# Reading a minibinder's interface with TusC

The target is sulfurtransferase complex subunit TusC from Alkalimarinus: MREVSRKKIVVILSQSPYGGSLAREAIDYCLAAAAFEQDLQLIFTSDAVLQLLNDQQPQSIHQKNISKTLSALPIYGVDNFYVDQEALADLGLSEKDLCLPVSIVNANEMTELLANASHTLNF

The starting design is a helical minibinder of 63 residues: SNMTKEEKREAFFELLTEYYIVKMDNDLDDPETQARLQRIKEQIEEVKKGHELVEEIYDIIFN

The site combines a helical surface of the target (including E25, Y29, A32, A33 and F36), strand residues I9, H119, L121 and F123, and loop residues such as K7 and Q38. The binder meets it mainly with helix 1, helped by helix 3. Every structure and binding change here comes from a prediction model, and none is measured.

## 1. Y20F/L53K

Binder Y20, in helix 1, rests against target Y29 and F123, while binder loop residue L53 grazes target A35 and F36. What happens when one loses its hydroxyl and the other becomes charged?

Result: Predicted affinity rises, and the pair becomes the running best. F20 keeps both aromatic partners, K53 makes no lasting contact, and binder R9 loses a hydrogen bond to the backbone of target F36. This round alone cannot divide the credit.

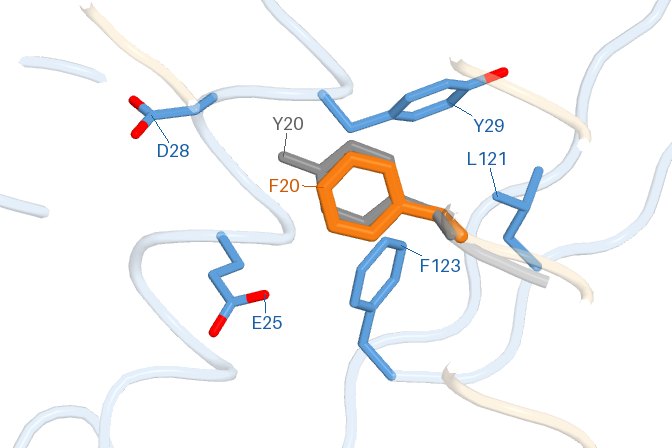
Y20F beside target Y29 and F123, with the old side chain gray, the new one orange and target residues blue. Each close-up shows one of several predicted models, with close polar atoms joined by dashes; only those that persist from model to model count as bonds in the text.

## 2. F13N

Binder F13, in helix 1, nestles among target I9, Y29, A33, F36 and Q38. Can a small amide serve here?

Result: The calculation strongly disfavors it and finds no reliable placement for the binder. Asparagine probably leaves this largely nonpolar hollow underfilled.

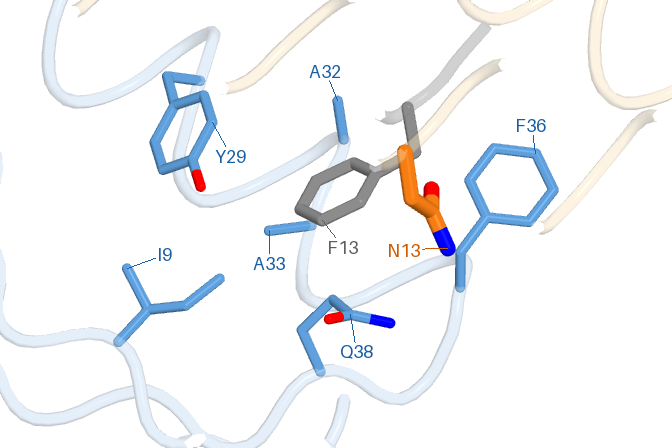
F13N with target I9, Y29, A33, F36 and Q38.

## 3. F12Y/M24Q

In helix 1, binder F12 leans on target F36, and binder M24 lies against target L22, N122 and F123. What if both become more polar?

Result: The pair comes out far behind in the prediction, with no dependable binding arrangement. Burying polar groups against greasy partners may be costly, but either replacement could be responsible.

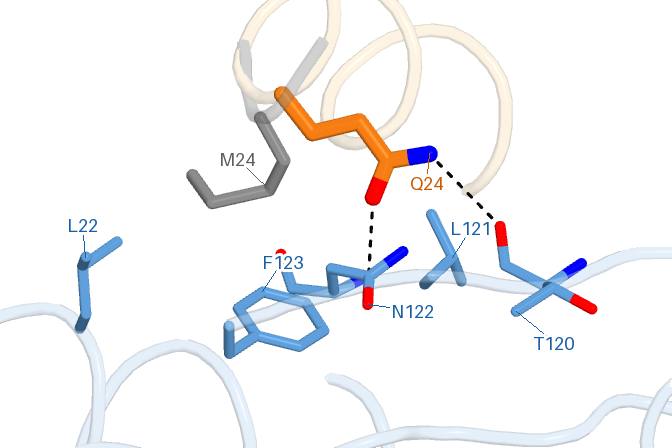
M24Q near target L22, N122 and F123.

## 4. F12G/F13Y

Binder F12 touches target F36, and binder F13 fills the hollow beside it. How does the binder respond to losing the first ring and adding a hydroxyl to the second?

Result: The predicted effect is strongly negative, and the docking is uncertain. Glycine removes a contact surface and tends to destabilize helices, while the hydroxyl may crowd the hollow. Their effects cannot be separated.

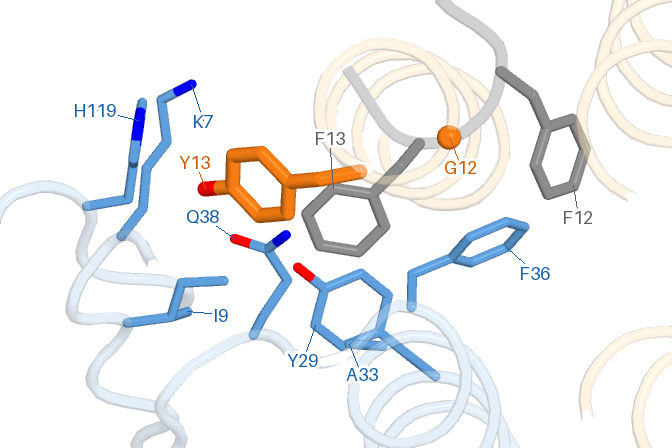
F13Y and F12G with target I9, Y29, A33 and F36.

## 5. F20Y

Binder F20 sits against target Y29 and F123. With binder K53 retained, does restoring the hydroxyl matter?

Result: This variant is predicted to bind more weakly. Y20 has the same partners, and K53 now touches target A35. The reversal isolates a preference for phenylalanine, perhaps because the hydroxyl sheds water without gaining a hydrogen bond.

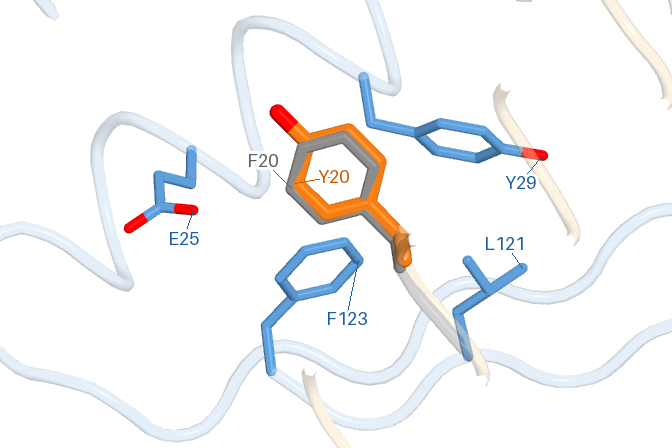
F20Y beside target Y29 and F123.

## 6. K48A/I61L

Binder K48, in helix 2, has no stable contact with the target, and binder I61, in helix 3, brushes target D28 and A32. What comes of trimming one and reshaping the other?

Result: Predicted affinity is essentially unchanged, and the running best stays. A48 remains out of contact and L61 settles against target D28, apparently too minor an adjustment to matter.

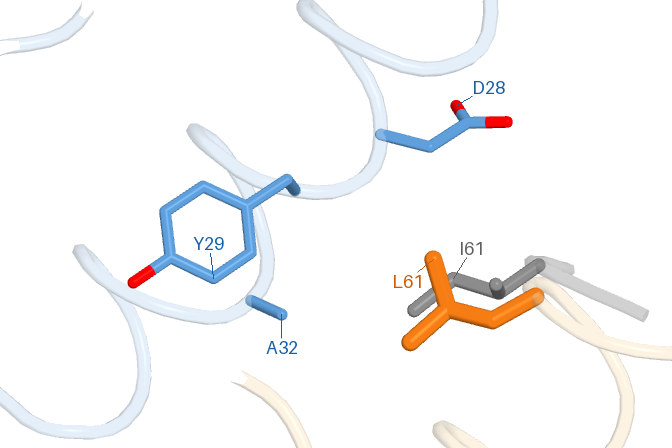
I61L near target D28 and A32.

## 7. F13L

Binder F13 spans target I9, Y29, A33, F36 and Q38. Is a different hydrophobic side chain equivalent?

Result: Predicted affinity falls sharply. L13 reaches only target A33 and Q38, suggesting that the hollow needs the ring's size and shape as well as its nonpolar character.

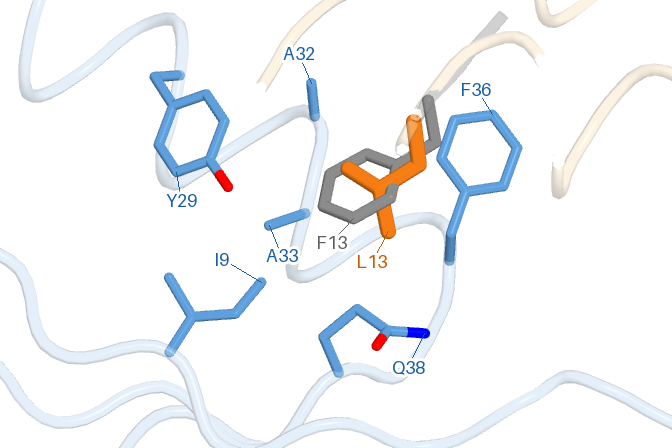
F13L among target I9, Y29, A33, F36 and Q38.

## 8. K23Y

Binder K23, in helix 1, forms a salt bridge with target E25. What does an aromatic ring do in its place?

Result: The calculation strongly disfavors it and cannot position the binder with confidence. Tyrosine gives up the charge pairing, a likely cause, though its bulk may also interfere.

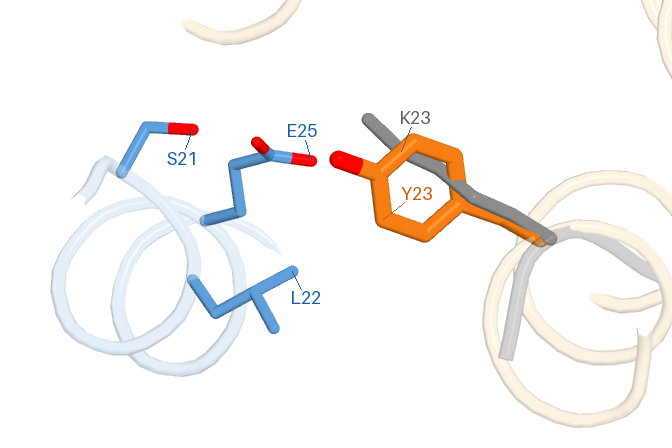
K23Y laid onto the earlier design's pose, near target L22 and E25.

## 9. E10A

Binder E10, in helix 1, touches target V4. How much does its acidic side chain contribute?

Result: The prediction is about level, so E10 stays. A10 still touches target V4, and binder E6 picks up target M1. The charge appears dispensable here.

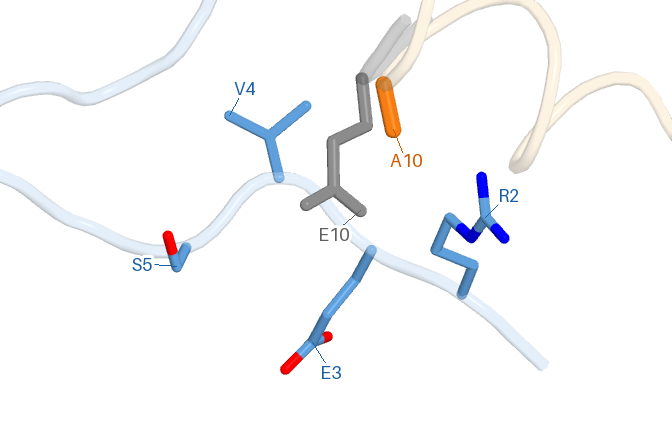
E10A near target E3, V4 and S5.

## 10. K23R/V54E

Binder K23 pairs with target E25, and binder V54, in helix 3, only skims target F36. What follows from a different base and a new acid?

Result: The pair is favored by the calculation and becomes the running best. R23 keeps the salt bridge and E54 lies against target F36. Binder E6 gains target M1, while binder R9 leaves target F36. Arginine's broad charged group may suit E25, but neither replacement is tested alone.

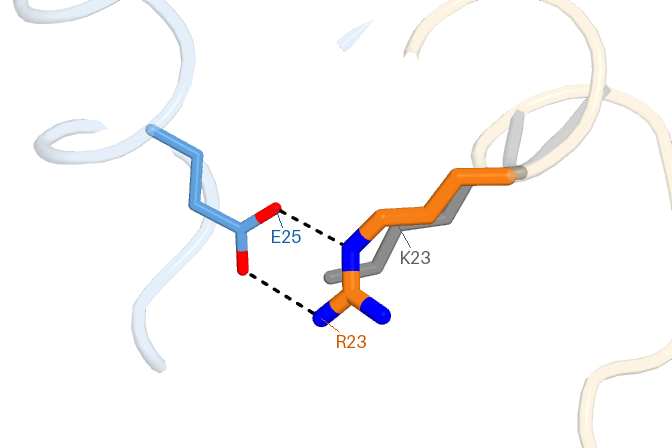
K23R beside target E25.

## 11. F12Y/E14R

Binder F12 contacts target F36. Binder E14, also in helix 1, forms a salt bridge with target K7 and a hydrogen bond with target H119. What do an added hydroxyl and a reversed charge bring?

Result: Predicted affinity drops steeply, and no trustworthy complex emerges. R14 could repel target K7, but F12Y also appeared in round 3 and may contribute.

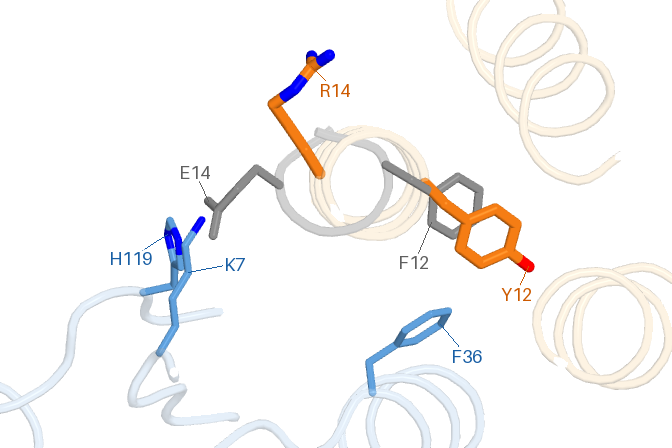
E14R and F12Y with target K7, F36 and H119.

## 12. E10Q/E54P

Binder E10 now touches target V4, hydrogen-bonds to the backbone of target S5 and pairs with target K7. Binder E54 rests on target F36. How do an amide and a proline compare?

Result: They come out behind in the prediction. Q10 only grazes target K7 and Q38, while P54 still meets target F36. Binder E6 and E14 lose some packing, and binder R9, K53 and I57 gain some. Since position 10 tolerated alanine, proline's backbone constraint is a plausible but unproven cause.

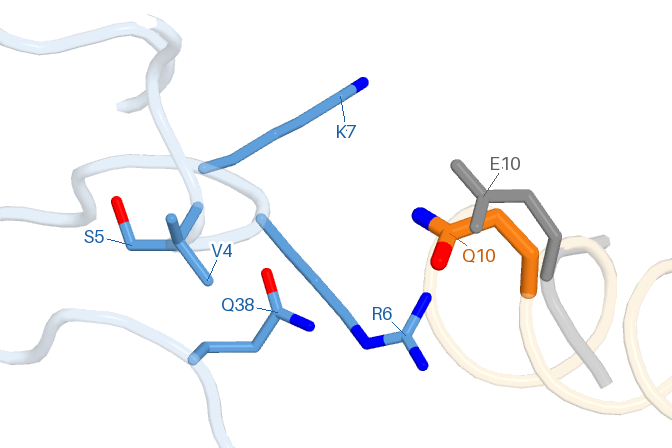
E10Q near target V4, S5, K7 and Q38.

## 13. R9N/F12Y

Binder R9, in helix 1, now forms a salt bridge with target E3, and binder F12 sits on target F36. What if the first becomes short and neutral and the second gains a hydroxyl?

Result: The variant is predicted to bind much more weakly. N9 loses the bridge and just brushes target V4 and F36, while Y12 keeps its partner. New packing by binder F13, F20 and R23 evidently does not compensate. Every pair containing F12Y has fared badly, which casts suspicion on it without isolating it.

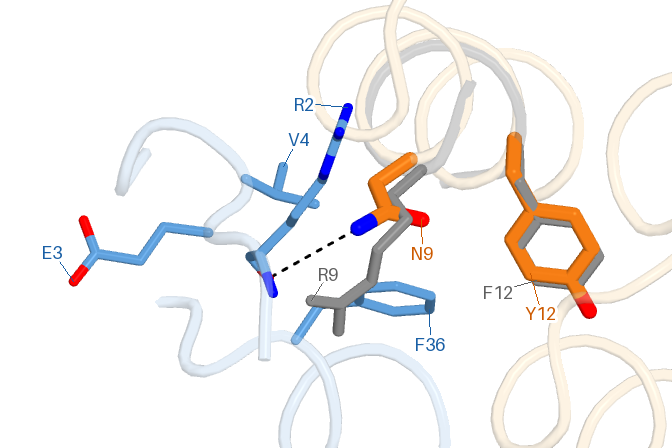
R9N and F12Y with target E3, V4 and F36.

## 14. K48I

Binder K48, in helix 2, still has no regular partner on the target. Does a branched hydrophobic residue make a difference?

Result: The predicted effect is positive, and K48I joins the running best. I48 reaches target F36, and the binder shifts. Binder R9 gains target R6 and a backbone hydrogen bond with target Q38. Binder E10 trades its bond to target S5 for one to target H119, and binder F13 leaves target Y29. Isoleucine probably covers F36 as the alanine of round 6 could not, though the shift may also contribute.

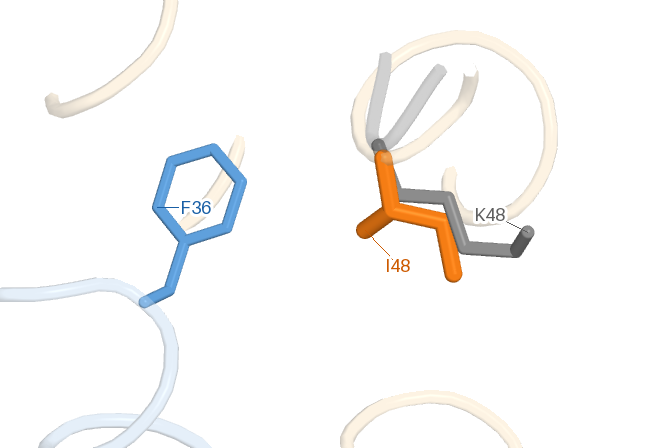
K48I beside target F36, with the old binder laid onto the new pose.

## 15. I57Y

Binder I57, in helix 3, lies against target A35 and F36. How does a larger ring with a hydroxyl fare?

Result: It comes out far behind in the prediction. Y57 keeps both partners and adds a hydrogen bond to the backbone of target A35. However, binder V47 and H51 lose target F36, and binder R9 loses target R6. The bulk likely disturbs neighboring packing worth more than the new bond.

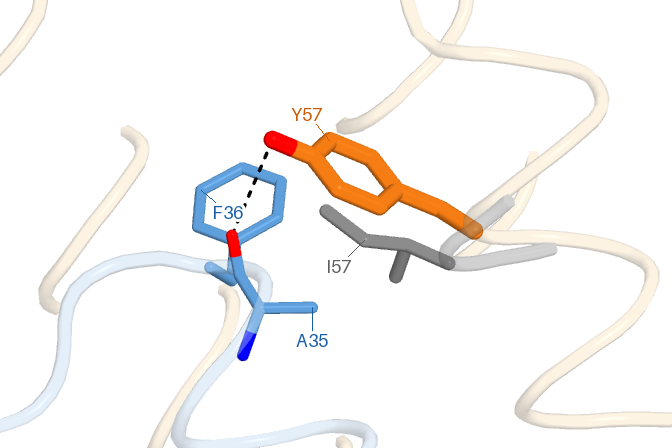
I57Y against target A35 and F36.

## 16. F13S

In the shifted pose, binder F13 contacts target I9, H119 and L121. What does serine do in this setting?

Result: Predicted affinity falls a long way. S13 makes only glancing contact with target I9, Y29 and Q38, and binder K53 loses target Y76. As with asparagine and leucine, the smaller side chain seems unable to fill the space.

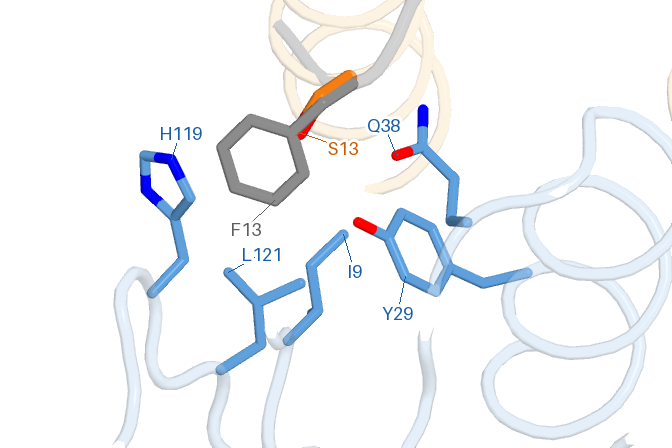
F13S with target I9, Y29, H119 and L121.

## 17. E10Y

Binder E10 has a salt bridge with target K7 and a hydrogen bond with target H119. What happens when tyrosine takes over?

Result: The predicted effect is negligible, and E10 is retained. Y10 merely skims target H119, and binder R9 loses target R6. The lost polar bonds may be worth little because water competes for them.

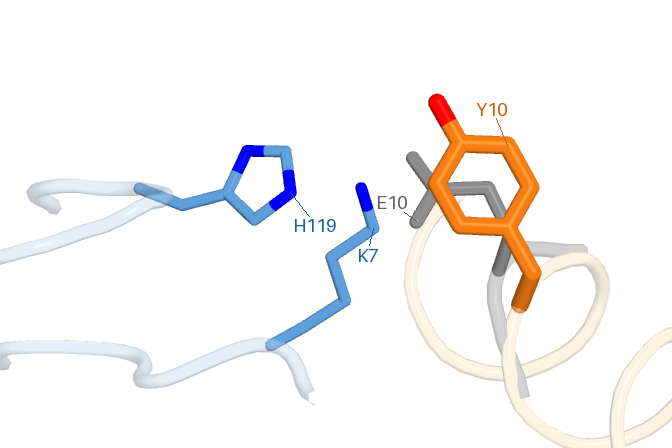
E10Y near target K7 and H119.

## 18. F12L/F13R

Binder F12 now meets target A32 and F36, and binder F13 meets target I9, H119 and L121. Can leucine and arginine stand in for the rings?

Result: The pair is strongly disfavored by the calculation, and its placement is unreliable. A charge in the nonpolar hollow is a likely cost, though F12L may add its own.

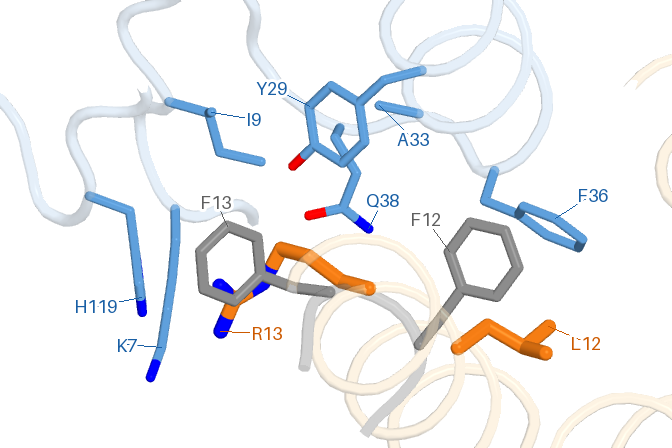
F13R and F12L with target I9, F36 and H119.

## 19. L16D/E52M

Binder L16, in helix 1, sits against target Y29, A32 and A33, while binder loop residue E52 makes no consistent contact. What if the hydrophobic residue turns acidic and the acidic one hydrophobic?

Result: Predicted affinity falls greatly, with no convincing bound arrangement. Burying aspartate against a nonpolar surface is the likelier cause, but the replacements are not separated.

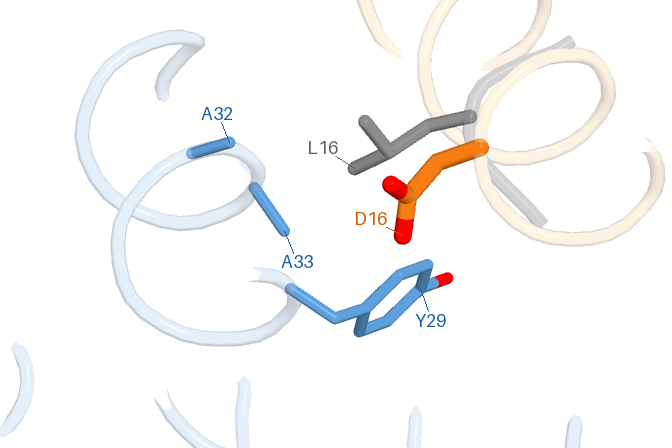
L16D laid onto the earlier design's pose, beside target Y29, A32 and A33.

## What the predictions favor

The best design overall comes from round 14 and carries Y20F/K23R/K48I/L53K/V54E: SNMTKEEKREAFFELLTEYFIVRMDNDLDDPETQARLQRIKEQIEEVIKGHEKEEEIYDIIFN

It is predicted to bind much more tightly than the start, with a confidently modelled interface.

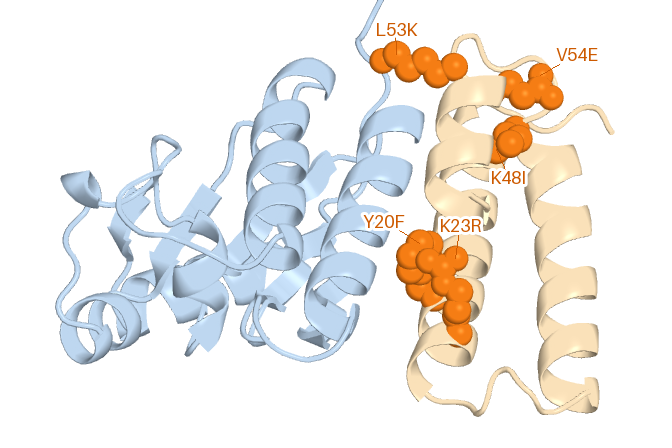
The final complex, with the target pale blue, the binder pale orange and the side chains that differ from the start as orange spheres.

The predictions favor a nonpolar face on binder helix 1. Position 13 has the clearest requirement, phenylalanine against target I9, H119 and L121. Position 20 prefers phenylalanine to tyrosine beside target Y29. Binder F12, L16 and M24 extend this face and are best kept hydrophobic, although they were changed only in pairs.

Around target F36, the predictions favor isoleucine at binder positions 48 and 57. Opposite target E25, they favor a positive side chain at position 23. Binder position 10 is more forgiving, accepting alanine or tyrosine with little predicted change.

Avoid smaller side chains at binder position 13, and tyrosine at 23 or 57. On the weaker evidence of paired replacements, also avoid tyrosine at 12, charges at 13 or 16, arginine at 14 and proline at 54.